# Editing a nanobody against a Sphingomonas profundi protein

The surface this nanobody covers is a patch of helices and adjoining loops, where hydrophobic side chains lie among positively charged ones. It belongs to a carph-isopro domain-containing protein from Sphingomonas profundi.

The target sequence, possibly one domain of the protein: MASGLPLFTRFGGIRPMAKTLGEASSNVQDWKRRRRIPTSKQPKVLEIGNRIGLNLTAEDVMFPFPEDRPADHARKPHPDFGDMEPAR

The starting nanobody: QVQLQESGGGLVQAGGSLRLSCAASGTIVSDNVMGWYRQAPGKEREFVATILTGDTTNYADSVKGRFTISRDNAKNTVYLQMNSLKPEDTAVYYCAVFEIDRSRGNELVDYWGQGTQVTVSS

Co-folded model of the target and the binder:
């Protein structure tokens, strides 16, 4: 749902996000290109995003593209597929 | 000087509708994030809805599907259409604007209206 959207989309796109944060549009475009909010900017993004109702977590700000989040569990062995049949 | 004036509150029966208005001066509603917040007696002010500069909207879960935020840029006014009202929606409703103050190091400054009472009877 909303948690599956990039952070930039949740702010309404590059220009609205930059305006809301008091940042240059080129800075926000660079953040999108690098897929990362600079560490020094993350507290502001979290604070402002939540003042305006986006309900962000720190993880949402750390990983602006949800697909970049580390897996939080190891794949469990499974007889059919999960055990890649290693060369034997 | 930023001024926000809410209107349209009142007493309404459960299941009814109200439309709140927030007329703004000293700020441009299309250039800023605008929002509605509410405060019931003995509770903290809570988020209801925002409309972002790109017209993306956000809602509290408790009002989603029942309330709609919108704006009329020509009238410099923000609206909250409230449908299917419940007694739990009883509160003072505040309009807010969030502006970046570039003369103060790009600090986010919030301005608030004086509020309008909404009372939903059961």
């Amino acid at each position: 749902m909303a948690s599956g959207l990039p952070l930039f989309t949740r702010f309404g796109g590059i220009r609205p996000m930059a305006k809301t944060l008091g940042e240059a549009s080129s800075n926000v475009q660079d953040w999108k290109r690098r897929r990362r909010i600079p560490t020094s900017k993350q507290p502001k993004v979290l604070e402002i995003g939540n003042r305006i109702g986006l309900n962000l977590t720190a993880e949402d700000v750390m990983f602006p593209f949800p697909e970049d989040r580390p897996a939080d569990h190891a794949r469990k062995p499974h007889p059919d597929f999960g055990d890649m049949e290693p060369a034997r | 000087q930023v001024q926000l004036q809410e209107s349209g509150g009142g007493l309404v029966q459960a299941g009814g509708s109200l439309r709140l208005s927030c007329a703004a001066s000293g700020t441009i509603v299309s250039d800023n994030v605008m929002g509605w917040y509410r405060q019931a007696p003995g509770k903290e002010r809570e988020f209801v809805a925002t409309i972002l500069t790109g017209d993306t909207t956000n809602y509290a879960d408790s009002v989603k599907g029942r309330f709609t935020i919108s704006r009329d840029n020509a009238k410099n006014t923000v609206y909250l259409q409230m449908n299917s009202l419940k007694p739990e929606d009883t509160a003072v409703y505040y309009c807010a604007v969030f502006e970046i103050d570039r003369s103060r190091g790009n600090e986010l400054v919030d301005y608030w209206g004086q509020g309008t009472q909404v009372t939903v009877s059961s």

All structures and binding changes here come from a model's predictions, not from measurements. Each round edits the working design, the best one so far. Residues belong to the binder unless marked as the target's, and numbering runs sequentially along each chain rather than by an antibody scheme.

## V to I at position 33

In the model, does V to I at position 33 tighten or loosen the complex?

It loosens the modelled complex greatly, so V33 stays. Either side chain at this CDR1 position rests against target T20 and I52. The contacts do not explain the loss, though there may be no room for an extra carbon.

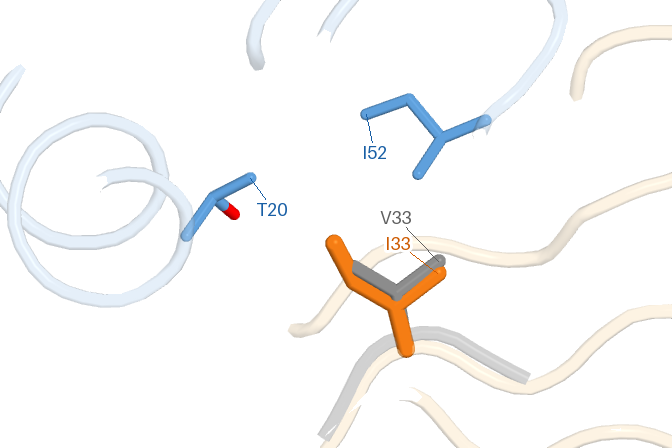
V to I at position 33, with the old side chain gray, the new one orange, and target T20 and I52 blue. In every panel, a dashed line is a polar contact in that particular model; some don't hold up in repeat predictions, and the text doesn't count them.

## F to L at position 98, L to Y at position 108

How do F to L at position 98 and L to Y at position 108 alter recognition of the target?

Predicted recognition worsens sharply, and both CDR3 edits are dropped. F98 lies against target I52, whereas L98 meets target R51. Y108 keeps the contact with target I48 and hydrogen-bonds to the backbone of target T20, but leaves target R51. Neither edit can be blamed alone.

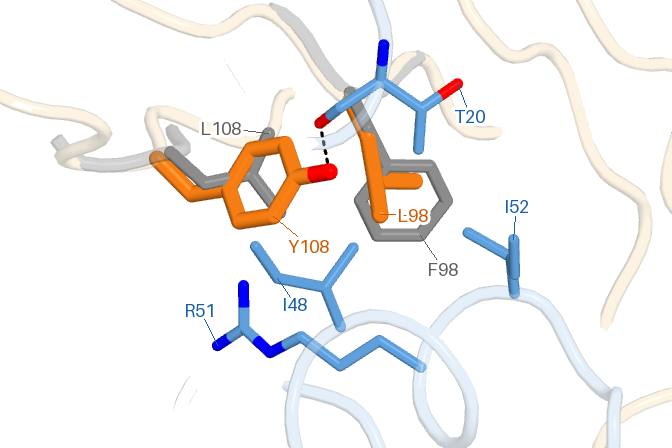
F to L at position 98 and L to Y at position 108, old binder overlaid on the new pose, with target T20, I48, R51 and I52.

## L to F at position 108

Is the variant with L to F at position 108 going to bind worse?

No, it is predicted to bind better, and F108 joins the working design. Like leucine, it sits against target I48 and R51. The broader ring plausibly covers their hydrocarbon portions more fully.

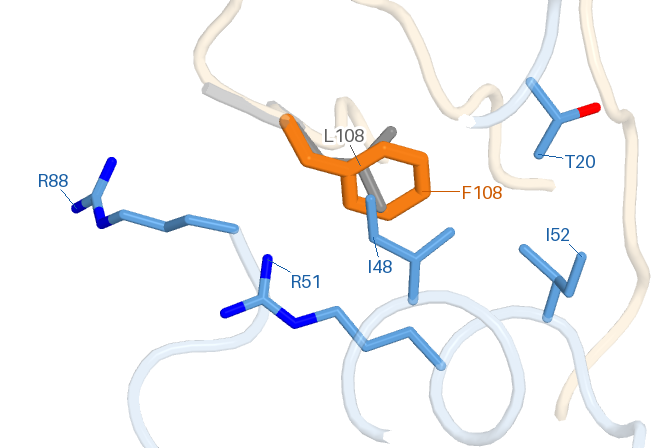
L to F at position 108, old binder overlaid on the new pose, near target I48, R51 and I52.

## N to H at position 58, F to P at position 108

What would you anticipate from N to H at position 58 with F to P at position 108?

A steep decline in predicted binding, so neither is kept. In CDR2, N58 only grazes target G53 and L54, while H58 contacts target R10 and L54 and hydrogen-bonds to the former's backbone. P108 retains target R51 but loses target I48. Losing the ring or constraining CDR3 may outweigh the gains, but the edits are not tested separately.

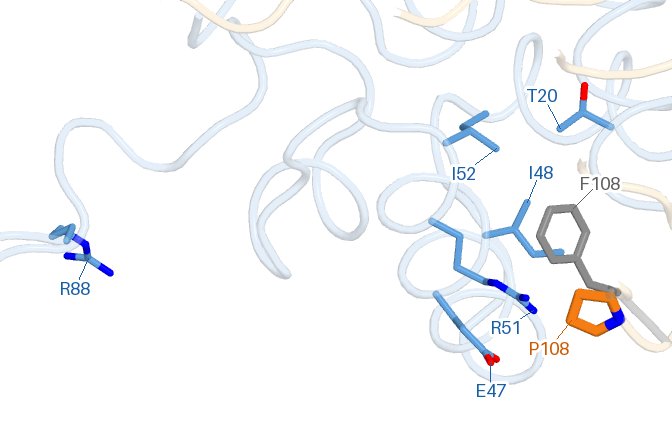
F to P at position 108, near target I48, R51 and I52.

## R to Q at position 102

Does R to Q at position 102 tighten or loosen the modelled complex?

Neither; predicted binding is about the same, and R102 stays. This CDR3 arginine only brushes target G22, and glutamine makes no lasting contact, so little seems to be at stake.

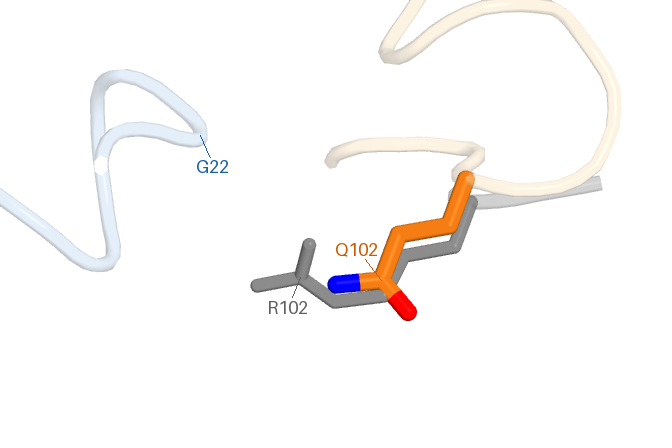
R to Q at position 102, beside target G22.

## V to I at position 33, alongside F108

With F108 in place, how does V to I at position 33 alter recognition?

Computed recognition again becomes much worse, and V33 remains. I33 still touches target T20 and I52, but D31 loses its salt bridge to target K19 and I100 parts from target L21. The extra bulk may displace neighbouring contacts.

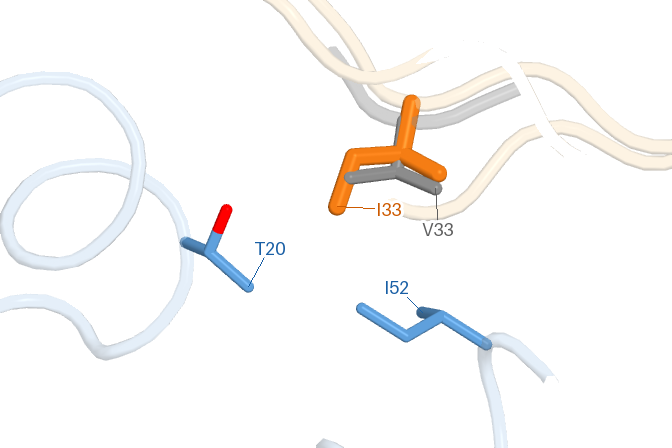
V to I at position 33, with target T20 and I52.

## V to E at position 109

Will V to E at position 109 make binding worse?

Yes, far worse in the prediction, so V109 stays. Neither residue at this CDR3 position holds a steady contact with the target, and N58 even gains one with target L54. The contacts leave the decline unexplained.

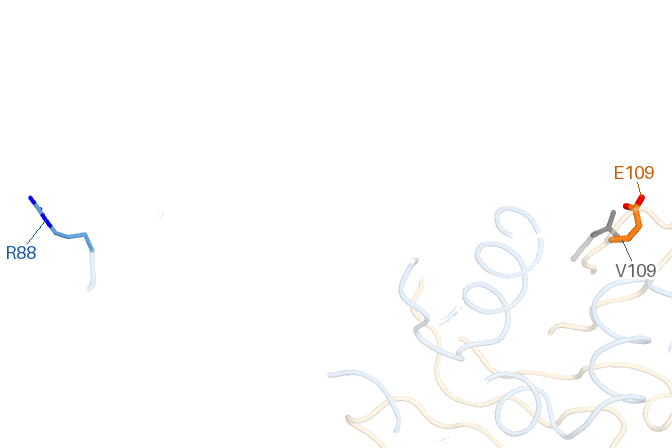
V to E at position 109, with target R88.

## D to H at position 31

If you try D to H at position 31, what should you expect?

Essentially no change in predicted binding, and D31 is retained. In CDR1, its salt bridge to target K19 gives way to a hydrogen bond from the H31 backbone to the same lysine. The negative charge therefore appears replaceable.

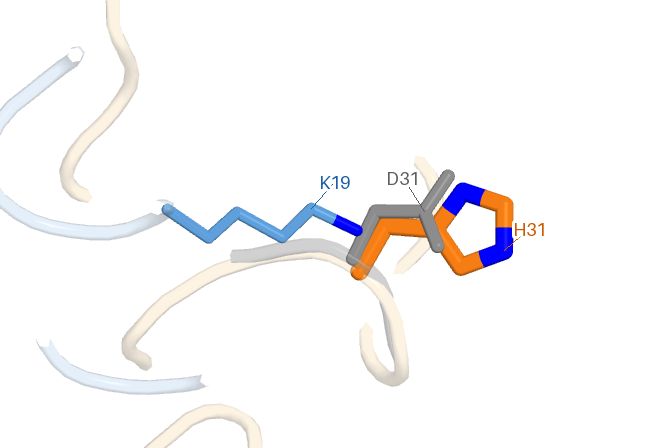
D to H at position 31, beside target K19.

## V to T at position 33, T to W at position 53

Do V to T at position 33 and T to W at position 53 tighten or loosen the complex?

They loosen it in the model, and both are discarded. In CDR2, W53 lies against target R15, P16 and K19, where threonine hardly reaches the surface. However, T33 loses target T20, and the salt bridge from D31 to target K19 disappears. A cost from one edit could be masking a benefit from the other.

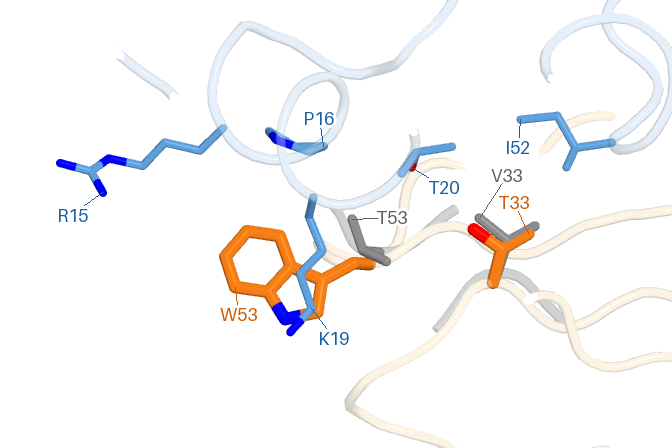
V to T at position 33 and T to W at position 53, with target R15, P16, K19, T20 and I52.

## V to K at position 33, N to D at position 58

How does recognition respond to V to K at position 33 with N to D at position 58?

It is predicted to worsen greatly, and neither edit survives. The model cannot place this binder reliably, so there are no new contacts to read. A long, charged lysine probably suits valine's spot against target T20 and I52 poorly, though D58 may contribute.

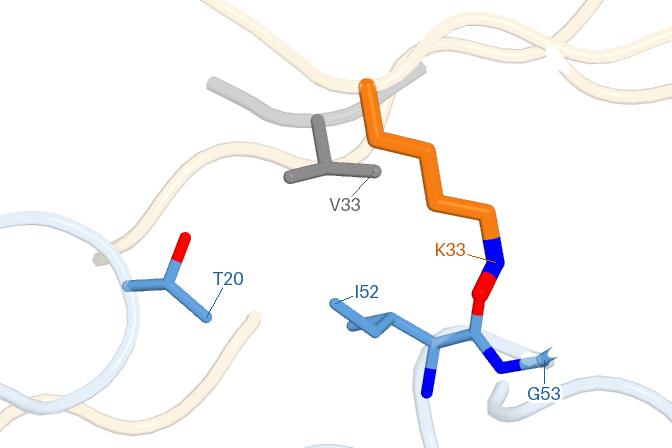
V to K at position 33, with target T20, I52 and G53.

## T to N at position 50, E to Q at position 99

Is a binder with T to N at position 50 and E to Q at position 99 going to bind worse?

No, the model has it binding better, and both edits are carried forward. In CDR2, N50 keeps threonine's hydrogen bond to the backbone of target I52 but no longer packs against that residue. Position 99, in CDR3, makes no stable target contact either way. These contacts do not account for the gain or show which edit supplies it.

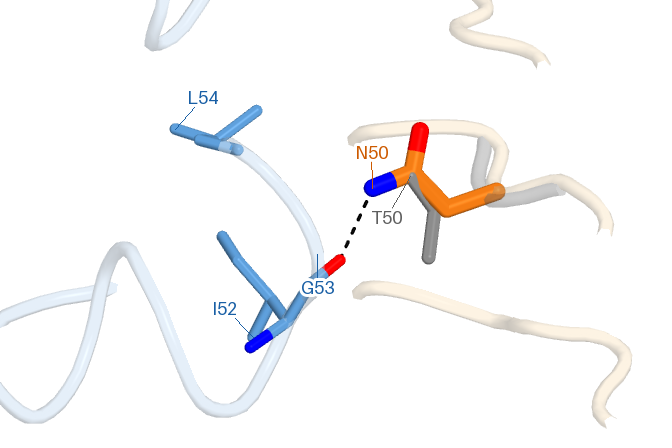
T to N at position 50, near target I52, G53 and L54.

## N to I at position 58

What outcome would you anticipate from N to I at position 58?

A decline in computed binding, so N58 stays. Isoleucine turns a glancing touch on target L54 into real packing, and T53 gains a hydrogen bond to the backbone of target P16, but F98 loses target R51. The local gain may come at the expense of the fit elsewhere.

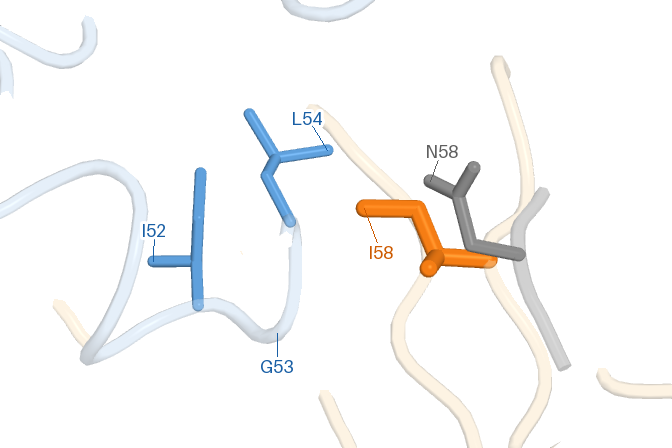
N to I at position 58, near target I52, G53 and L54.

## L to I at position 52

In the model, does L to I at position 52 tighten or loosen the complex?

The predicted complex is much looser, and L52 is kept. Both isomers at this CDR2 position contact target F11, so the contacts offer no clear cause. Isoleucine branches closer to the backbone, a shape that may fit less well here.

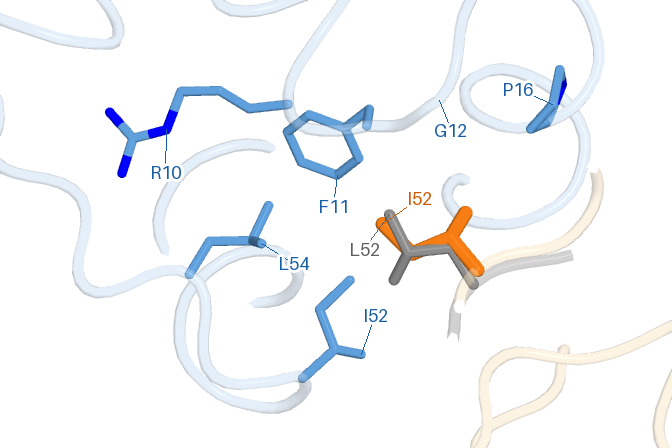
L to I at binder position 52, with target R10, F11, G12 and P16.

## T to I at position 53

How does T to I at position 53 change the way the binder recognises the target?

Predicted recognition improves, and I53 enters the working design. Threonine only skims target P16, K19 and T20, while isoleucine settles against all three. Its larger nonpolar side chain probably suits the proline ring, lysine stem and threonine methyl on this helix.

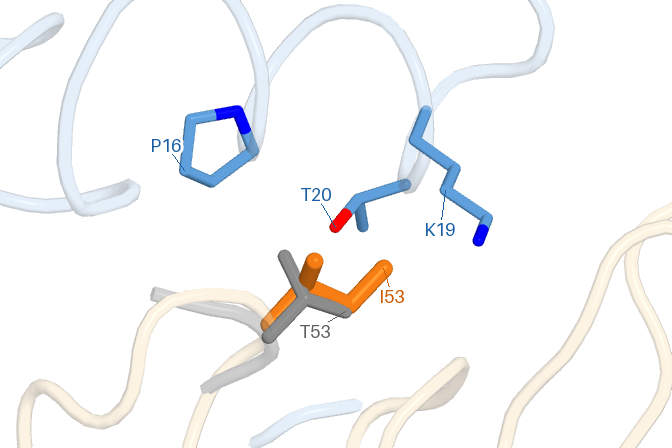
T to I at position 53, with target P16, K19 and T20.

## T to D at position 56

Will the variant with T to D at position 56 bind worse?

No, it is expected to bind about equally, and T56 stays. This CDR2 threonine grazes target G12, and aspartate does little more with target T9 and G12, which suggests a peripheral position.

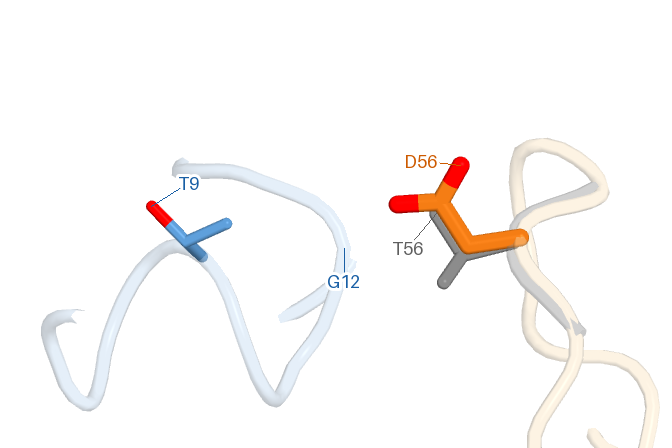
T to D at position 56, near target T9 and G12.

## F to H at position 108

If you try F to H at position 108, what happens to binding?

It declines in the prediction, so F108 remains. Phenylalanine now contacts target I48, R51 and I52, and its backbone hydrogen-bonds to that arginine. Histidine keeps only target I48 of these, adding target L21 and a hydrogen bond to the backbone of target T20. Meanwhile, I53 loses target T20 and I100 loses target L21. Tyrosine makes the same hydrogen bond in an earlier round, so polar rings may be drawn away from target R51.

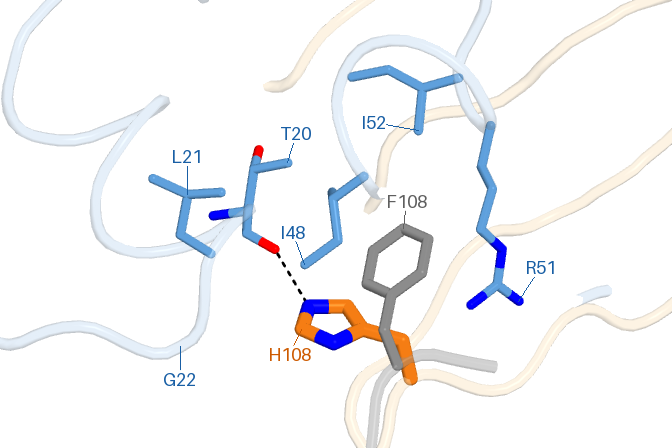
F to H at position 108, with target T20, L21, I48, R51 and I52.

## The resulting design

The best design combines T to N at position 50, T to I at position 53, E to Q at position 99 and L to F at position 108. It is predicted to bind far better than the starting nanobody, with a confidently modelled interface.

Its sequence: QVQLQESGGGLVQAGGSLRLSCAASGTIVSDNVMGWYRQAPGKEREFVANILIGDTTNYADSVKGRFTISRDNAKNTVYLQMNSLKPEDTAVYYCAVFQIDRSRGNEFVDYWGQGTQVTVSS

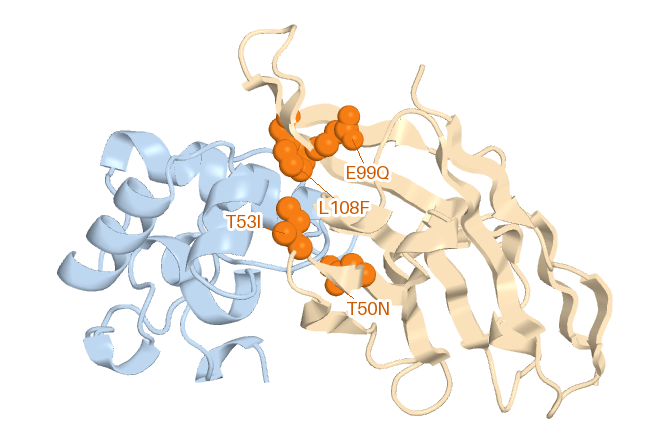
The whole final complex, with the target pale blue, the binder pale orange and the side chains that differ from the start as orange spheres.

## What does this target want from a binder?

The predictions favor nonpolar cover over target I48, R51 and I52, supplied by F108, F98 and V33. A nonpolar aromatic ring does best among the residues tried at position 108. They also favor a hydrophobic I53 against target P16, K19 and T20, and leucine at position 52 against target F11. I100 covers target L21 and G22, and framework F47 meets target G53.

Polar contacts complete the modelled interface. Y37 and N50 hydrogen-bond to the backbone of target R51 and I52, respectively, while D110 pairs with target R51 and D31 with target K19. N50 and Q99 are supported only as a pair, and positions 31, 56 and 102 each tolerate the one substitution tried.

The predictions argue against isoleucine at positions 33, 52 and 58, histidine at 108 and glutamate at 109. They favor filling out loose packing, as at position 53, only where the surrounding contacts survive, and preserving the shapes of V33 and L52, where even a conservative edit is costly.